# Contacts between a helical minibinder and a DUF2187 domain

The target is a DUF2187 domain-containing protein from Sporosarcina, and the binder is a 79-residue minibinder.

Target sequence: MKELIRLAFPRKDRPISDFVASRYVDEVISFNRNQHEVSGTIHKILENSVIVKISEADAEQIGAASNMTVVAHKNYTVE

Starting binder sequence: ILDTLDNIFGQAEGMGPYELANRIEQALIRAGERRLLRVFRRGFRRAKRKARREGLSAEQLKQLIISVLRTLRVMAAMQ

Computed backbone of the complex, before any changes:
Amino acid sequence: MKELIRLAFPRKDRPISDFVASRYVDEVISFNRNQHEVSGTIHKILENSVIVKISEADAEQIGAASNMTVVAHKNYTVE
Amino acid sequence: ILDTLDNIFGQAEGMGPYELANRIEQALIRAGERRLLRVFRRGFRRAKRKARREGLSAEQLKQLIISVLRTLRVMAAMQ
């Protein structure tokens, strides 16, 4: 048995890191885009990224077409 | 479709630019996402033209395609 858990029991799956597992909808995050630091709130959590709501002012500043954008989990920090 | 595009993004590090583009295009075709497919095809054509005009590397072309993929993910999130 390569790993006890895999062969005798359901495999323990870790598709999301501990950092990502702690994220929640409406959490405030910060990221850099186009040389601006932007804060936004998590709208949706995906396996590799979050969909983030940002202010209309920030969207204009970073050249976004809408008040939402996508940020990879490696590219933002939490308060 | 959003989850599919997010998964393609998560795998993009291991792909060349043309493999990445093919994965995105095929996912959009498979999902019947006609508007997103049109946006992707235009964005990819522009990326290829820019890469040719400016002598960009394969990695630089891939980064342009990833930028198009971000646009698609925002659009999908807003549908």
């Amino acid at each position: 048995m390569k790993e006890l858990i895999r062969l005798a029991f359901p495999r323990k799956d870790r598709p999301i890191s501990d950092f990502v597992a702690s994220r929640y909808v409406d959490e405030v995050i910060s990221f850099n885009r186009n040389q601006h630091e932007v804060s936004g709130t998590i709208h949706k959590i995906l396996e590799n990224s979050v969909i983030v709501k940002i202010s209309e002012a920030d969207a204009e500043q970073i050249g976004a077409a809408s008040n939402m954008t996508v940020v990879a989990h490696k590219n933002y920090t939490v308060e | 479709i959003l989850d599919t595009l997010d998964n393609i993004f998560g795998q993009a590090e291991g792909m060349g630019p043309y493999e990445l583009a093919n994965r995105i295009e095929q996912a959009l075709i498979r999902a019947g996402e006609r508007r997103l497919l049109r946006v992707f095809r235009r964005g990819f054509r522009r990326a290829k033209r820019k890469a040719r005009r400016e002598g960009l590397s394969a990695e630089q072309l891939k980064q342009l395609i990833i930028s198009v993929l971000r646009t698609l993910r925002v659009m999908a999130a807003m549908q």

The structures and the changes in binding described here were all computed from modelled interfaces; none was measured.

## Binder helix 4 beside R33, V70 and T69

The first variant carried the swap R70W. In the starting design, binder R70 lay on helix 4 against the target's R33, a residue of like charge. In terms of binding, R70W was predicted to be a large step backward from the running best, which remained the starting design. W70 packed on target R33 and V70, but binder V74, also on helix 4, lost its contact with target T69. The bulk of the tryptophan probably cost more than relief from the like charge returned.

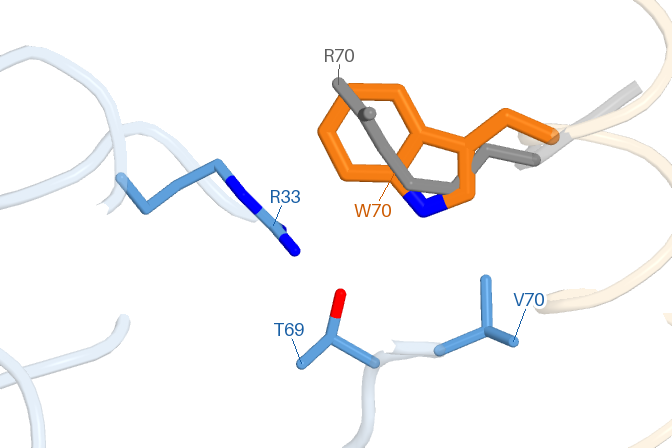
Close-up of R70W, with the old side chain in gray, the new one in orange and target residues R33, T69 and V70 in blue. These views use one predicted model apiece and draw its polar contacts as dashes; the discussion ignores those that don't recur across predictions.

The next variant was V74I, which replaced the helix 4 valine that packed on target T69. Against the target, the V74I variant was predicted to perform worse than the running best, so V74 stayed. I74 still packed on T69 and also reached target M68. The contacts therefore do not explain the loss; the slightly larger side chain may simply have fitted less well.

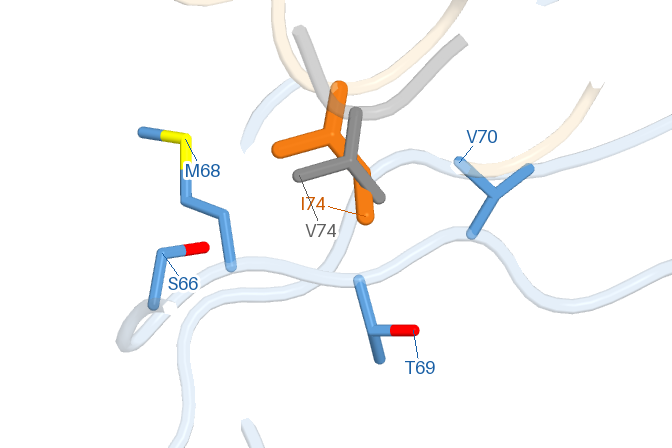
Close-up of V74I, with target residues S66, M68, T69 and V70.

## Binder helix 1 along L46 to I51

Two swaps came together in the next variant, D6T and R70N. Binder D6, on helix 1, packed on target L46 and N48. Its side chain hydrogen-bonded to the backbone of target E47, N48 and S49 and to the side chains of N48 and S49, while its own backbone bonded to N48. R70 again sat beside target R33. Following D6T and R70N, binding to the target was predicted to be greatly reduced, and neither swap was kept. The model placed neither new side chain with confidence. Loss of the aspartate's charge is a plausible cause, but the pair cannot be separated here.

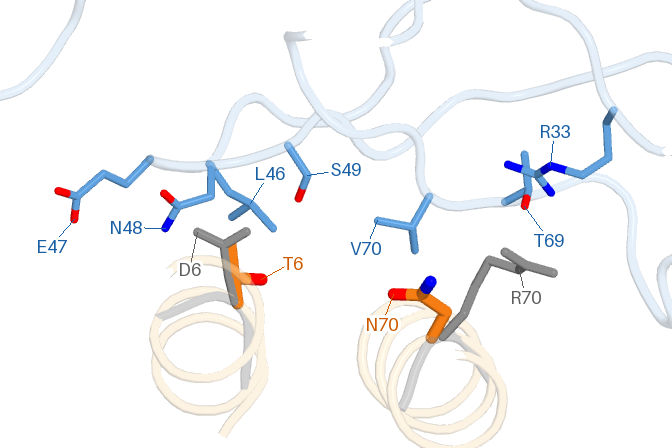
Close-up of D6T and R70N laid onto the earlier design's pose, with target residues R33, L46, E47, N48, S49, T69 and V70.

L2Q changed a leucine near the start of helix 1 that packed on target L46 and I51. With L2Q installed, the design was predicted to prove a far inferior binder, and L2 was retained. The position of Q2 was uncertain in the model. A polar amide is probably a poor substitute for leucine beside two apolar target residues.

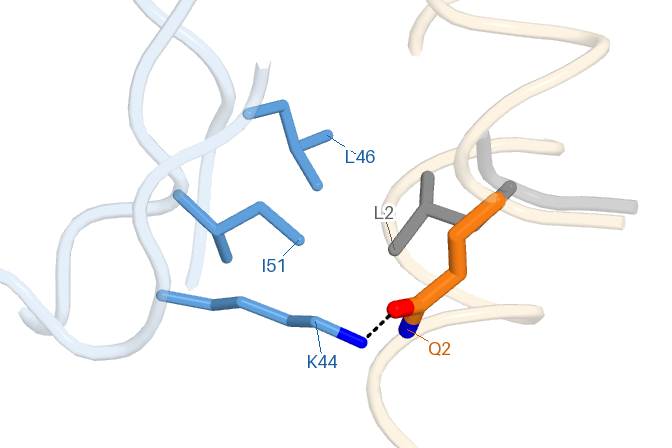
Close-up of L2Q, with target residues K44, L46 and I51.

## The end of helix 4 and the T69 contact

A77L enlarged a small helix 4 residue that packed on target I51. In terms of binding, A77L was predicted to be a large step backward from the running best, which kept its alanine. L77 touched both I51 and H43 of the target, while binder M78 lost its contact with target S66. Leucine added apolar bulk but nothing polar to pair with H43, which may be part of the reason.

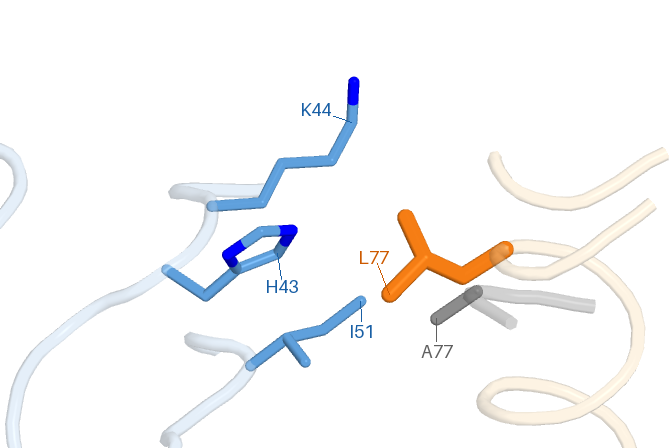
Close-up of A77L, with target residues H43, K44 and I51.

V74R returned to the valine packed on target T69, this time bringing in a long, charged side chain. Against the target, the V74R variant was predicted to perform far worse than the running best, and the valine was again kept. R74 had no reliable placement. Its charge and length probably suit this contact less well than a compact apolar residue.

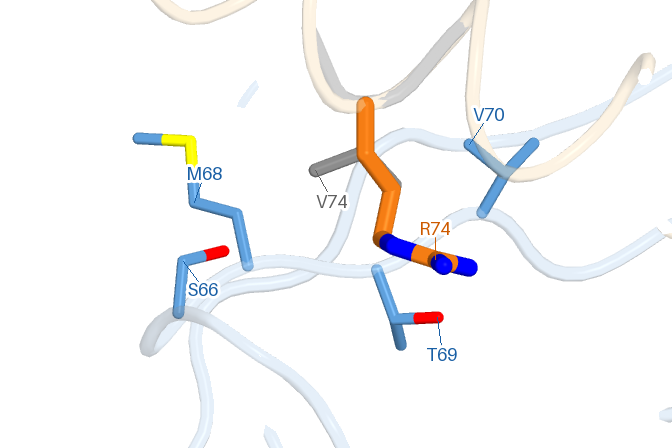
Close-up of V74R laid onto the earlier design's pose, with target residues S66, M68, T69 and V70.

## Binder helix 1 from I51 to A72

The next variant combined L2A and F9I, two swaps on helix 1. L2 packed on target L46 and I51, and F9 on target A72. Following L2A and F9I, binding to the target was predicted to be greatly reduced, so both original residues remained. Neither A2 nor I9 could be located with confidence. Both swaps removed apolar bulk, and F9I also removed an aromatic ring, but their separate effects are unknown.

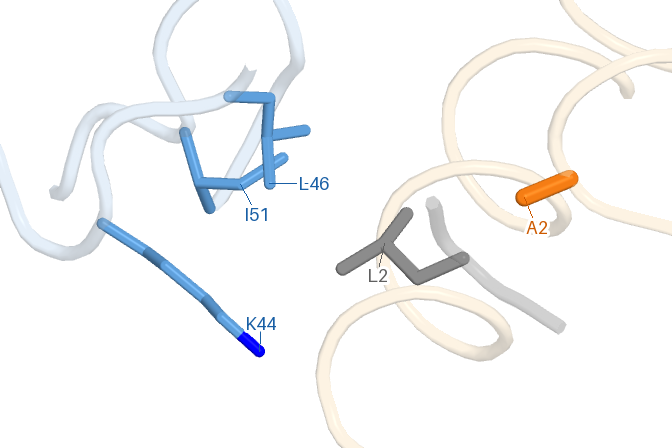
Close-up of L2A, with target residues K44, L46 and I51.

L2Y and D6R were then tried together. L2 held its packing on target L46 and I51, and D6 its packing on L46 and N48 along with its hydrogen bonds to E47, N48 and S49. With L2Y and D6R installed, the design was predicted to prove a far inferior binder, and the running best was unchanged. Both new side chains were poorly defined in the model. Arginine reverses the charge of D6, a likely source of harm, although L2Y may have contributed.

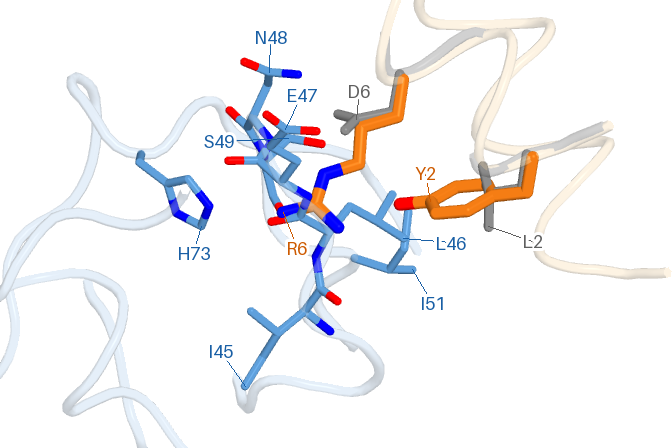
Close-up of D6R and L2Y laid onto the earlier design's pose, with target residues I45, L46, E47, N48, S49, I51 and H73.

## Both helices, from R33 to S66

R70G stripped away the helix 4 side chain that lay against target R33. In terms of binding, R70G was predicted to be neither a gain nor a loss relative to the running best, and it was not carried forward. G70 made only slight contact with target V70. On helix 1, F9 gained packing on target N48, while L2 lost I51 and D6 lost its hydrogen bond to the backbone of S49. Since R70 had faced a like charge, its side chain may have been contributing little.

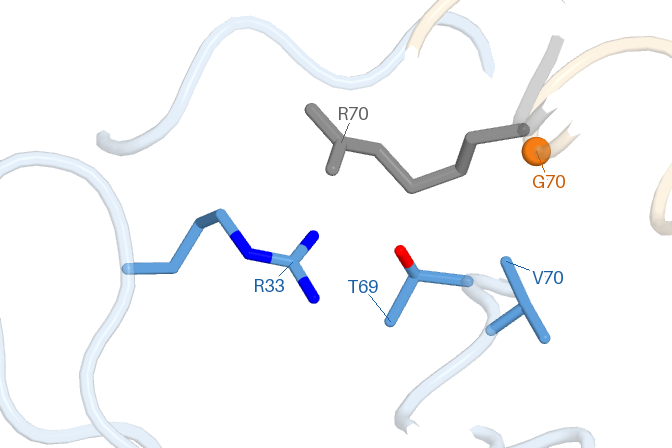
Close-up of R70G, with target residues R33, T69 and V70.

G10N and A77H formed the next pair. Binder G10, on helix 1, lay at the edge of contact with target N48, and A77 packed on target I51. Against the target, the G10N and A77H variant was predicted to perform far worse than the running best, and both swaps were dropped. The model settled on no clear position for N10 or H77. Both swaps added size and polarity, but the result does not show which one did the damage.

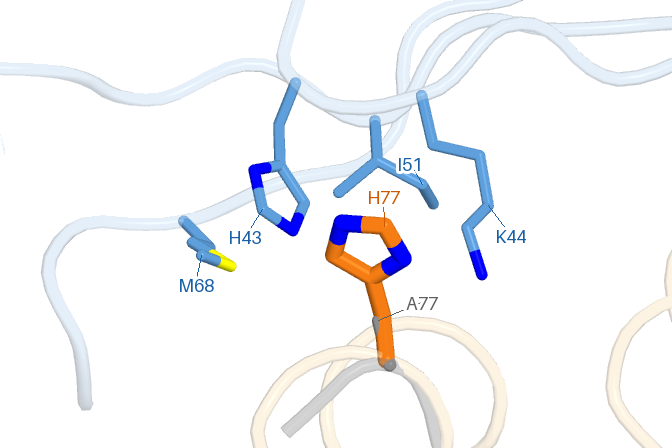
Close-up of A77H laid onto the earlier design's pose, with target residues H43, K44, I51 and M68.

D6L and M78F came next. D6 supplied the hydrogen bonds to target E47, N48 and S49, and M78, on helix 4, packed on target S66. Following D6L and M78F, binding to the target was predicted to be greatly reduced, leaving D6 and M78 in place. Neither replacement was confidently positioned. Leucine cannot make the side-chain hydrogen bonds of aspartate, which offers a likely reason, though the effect of M78F remains unresolved.

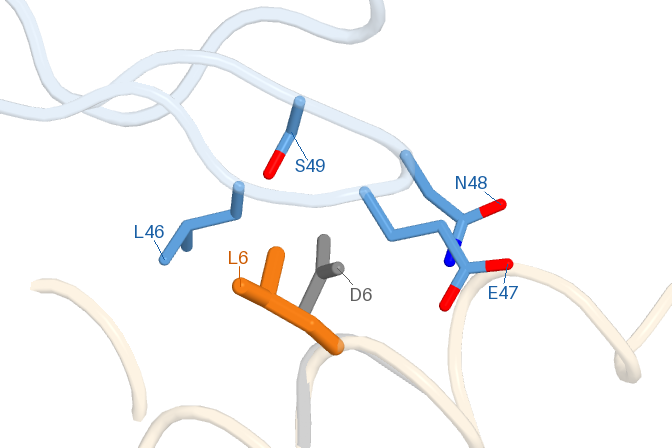
Close-up of D6L laid onto the earlier design's pose, with target residues L46, E47, N48 and S49.

## The end of helix 4 and positions off the interface

E33Q and A77D were introduced together. Binder E33, in a loop, had no steady contact with the target, while A77 packed on target I51. With E33Q and A77D installed, the design was predicted to prove a superior binder and became the running best. Q33 still made no steady contact. D77 kept I51, packed on target K44, formed a salt bridge with it and hydrogen-bonded to target H43. Elsewhere, F9 gained S49 and V70, and binder E13 formed a salt bridge with target K74, while M78 lost S66. The acid's pairing with K44 is a likely contributor, but this variant alone cannot divide the credit.

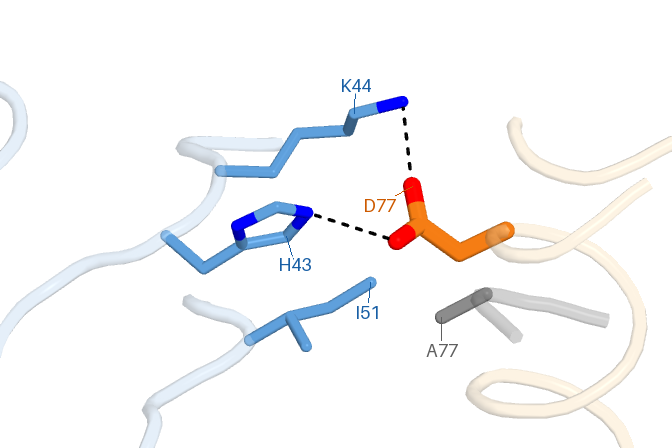
Close-up of A77D, with target residues H43, K44 and I51.

Q11A, on helix 1, was added to that design. Q11 had no steady target contact. In terms of binding, Q11A was predicted to be an improvement over the running best, and it was carried forward. A11 touched nothing on the target either. L2 lost packing on K44, F9 lost S49, and D6 lost its hydrogen bond to the S49 backbone. These contacts do not explain the gain.

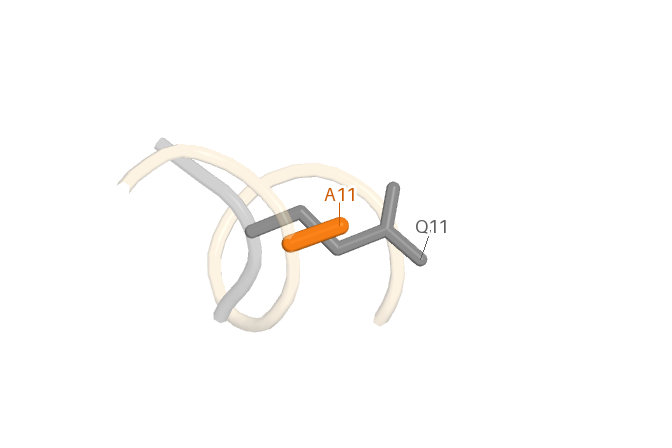
Close-up of Q11A, where no target residue is close enough to be drawn.

## N48, A72 and the I51 neighborhood

F9W replaced the helix 1 phenylalanine, which now packed on target N48 and A72. Against the target, the F9W variant was predicted to perform far worse than the running best, so F9 stayed. W9 kept both contacts, while binder R73 lost a hydrogen bond to target S49. The larger aromatic side chain may have been too bulky here, though the listed contacts do not prove it.

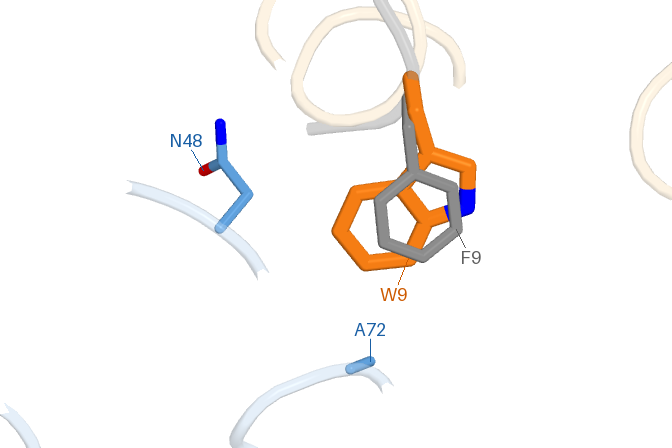
Close-up of F9W, with target residues N48 and A72.

G10D and D77L were tried as a pair. G10 lay at the margin of contact with target N48; D77 hydrogen-bonded to H43, bridged to K44 and packed on I51. Following G10D and D77L, binding to the target was predicted to be greatly reduced, and neither was adopted. Both new side chains lacked a dependable placement. Leucine cannot form the salt bridge to K44, a plausible cause, but G10D may also have done harm.

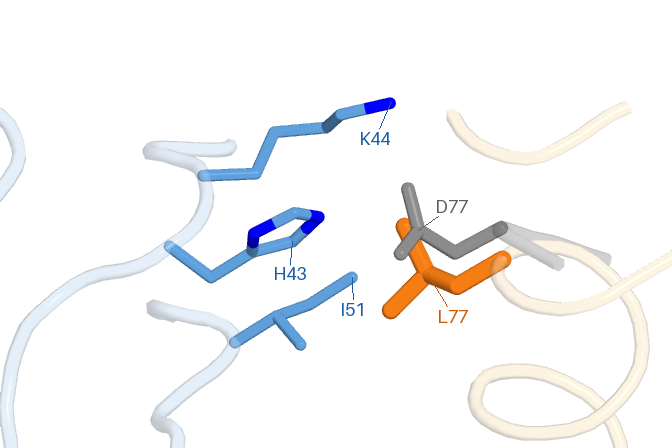
Close-up of D77L laid onto the earlier design's pose, with target residues H43, K44 and I51.

D77N tested the same helix 4 position alone, replacing the acid with a neutral side chain of similar size. With D77N installed, the design was predicted to prove a far inferior binder, and D77 was kept. N77 retained the hydrogen bond to target H43 and the packing on I51, but the salt bridge to K44 was gone. Negative charge beside that lysine therefore appears important.

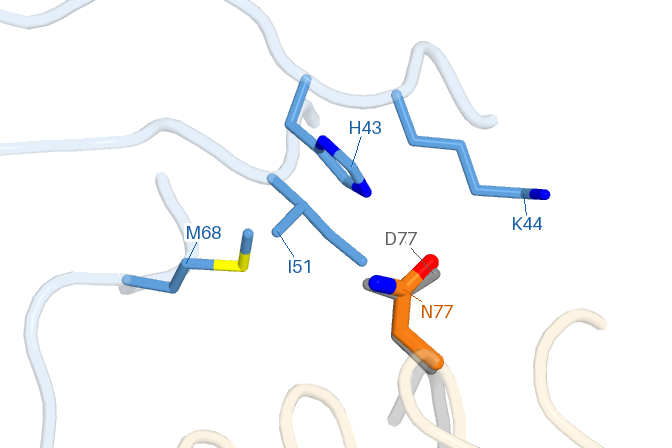
Close-up of D77N, with target residues H43, K44, I51 and M68.

## From N48 to V70

D6Q changed the helix 1 aspartate on its own. D6 was packing on target L46 and N48 and hydrogen-bonding to E47, N48 and S49. In terms of binding, D6Q was predicted to be a large step backward from the running best, which retained D6. Q6 had no trustworthy position. Glutamine is polar but longer and uncharged, so polarity alone was probably not enough.

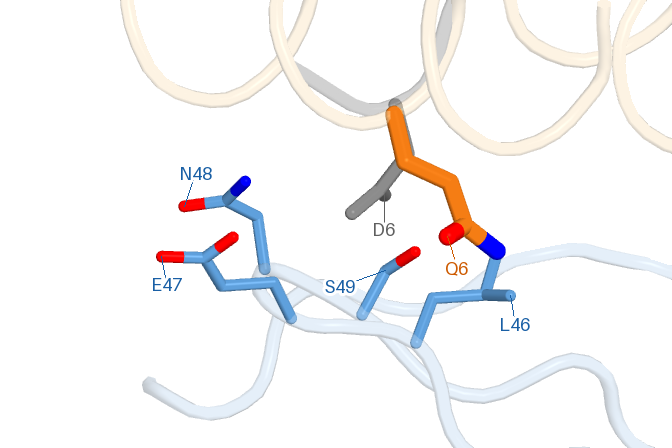
Close-up of D6Q laid onto the earlier design's pose, with target residues L46, E47, N48 and S49.

R73M replaced a helix 4 arginine that hydrogen-bonded to target S49 and packed on target V70. Against the target, the R73M variant was predicted to perform better than the running best, and M73 was carried forward. M73 kept V70 but gave up the bond to S49. On helix 1, N7 gained a hydrogen bond to target N48, and F9 gained packing on S49 and V70. An uncharged, largely apolar side chain probably suits V70 better than arginine.

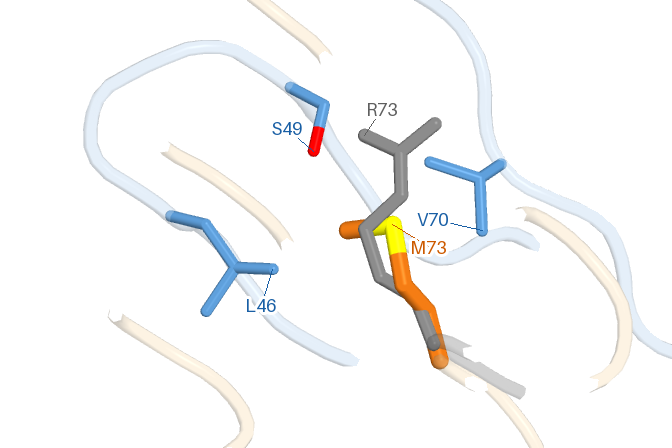
Close-up of R73M, with target residues L46, S49 and V70.

V74E placed an acid where V74 packed on target M68 and T69. Following V74E, binding to the target was predicted to be reduced, and V74 remained. E74 kept both contacts and added a hydrogen bond to target S66. That bond apparently did not repay the cost of placing a charge beside apolar M68.

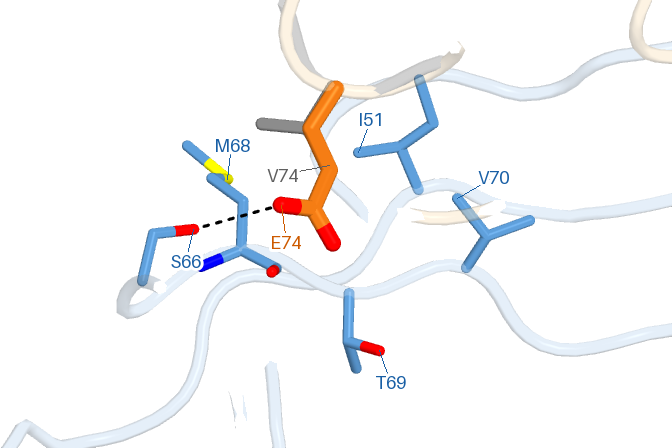
Close-up of V74E, with target residues I51, S66, M68, T69 and V70.

## The complete interface

The best design overall carried Q11A, E33Q, R73M and A77D, and was predicted to bind far better than the starting design.

Final binder sequence: ILDTLDNIFGAAEGMGPYELANRIEQALIRAGQRRLLRVFRRGFRRAKRKARREGLSAEQLKQLIISVLRTLMVMADMQ

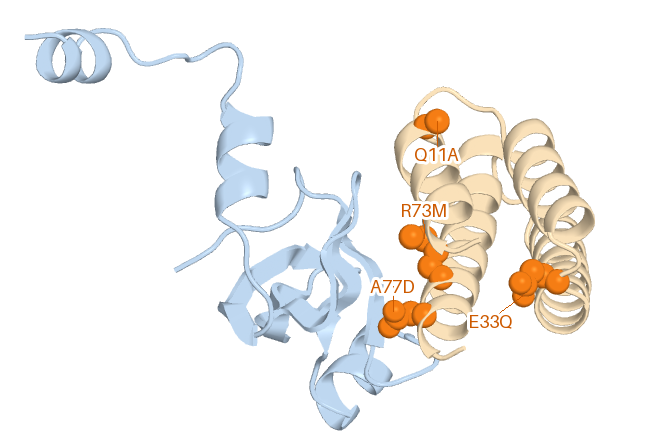
The whole final complex, with the target in pale blue, the binder in pale orange and the side chains that differ from the start as orange spheres.

## What this target wants from a binder

The predictions favor two helices with different chemistry along their lengths. On helix 1, position 2 calls for leucine against target L46 and I51: glutamine alone was much worse, while alanine and tyrosine failed only in company with other swaps. Position 6 calls for aspartate, whose hydrogen bonds reach target E47, N48 and S49. Glutamine was a poor replacement by itself, and threonine, arginine and leucine fared no better in pairs. Position 9 favors phenylalanine, packed in the final design on target S49, V70 and A72; tryptophan was much worse, and isoleucine was tested only alongside L2A.

On helix 4, position 77 needs a negative charge near target K44. Asparagine kept the contact with H43 yet lost heavily, and leucine also did poorly. Position 73 favors methionine over arginine against V70, and position 74 favors valine over isoleucine, arginine or glutamate beside M68 and T69. Position 70 is more tolerant of losing its side chain, since glycine matched arginine in the starting design, but tryptophan should be avoided.

Some lessons remain open. Q11A helped without a visible contact to explain it, the share owed to E33Q is unknown, and changes at G10 and M78 were tested only in pairs. For a new binder, the predictions favor keeping the aspartates at positions 6 and 77, matching apolar side chains to the apolar patches, and avoiding extra bulk even where it appears to add contacts.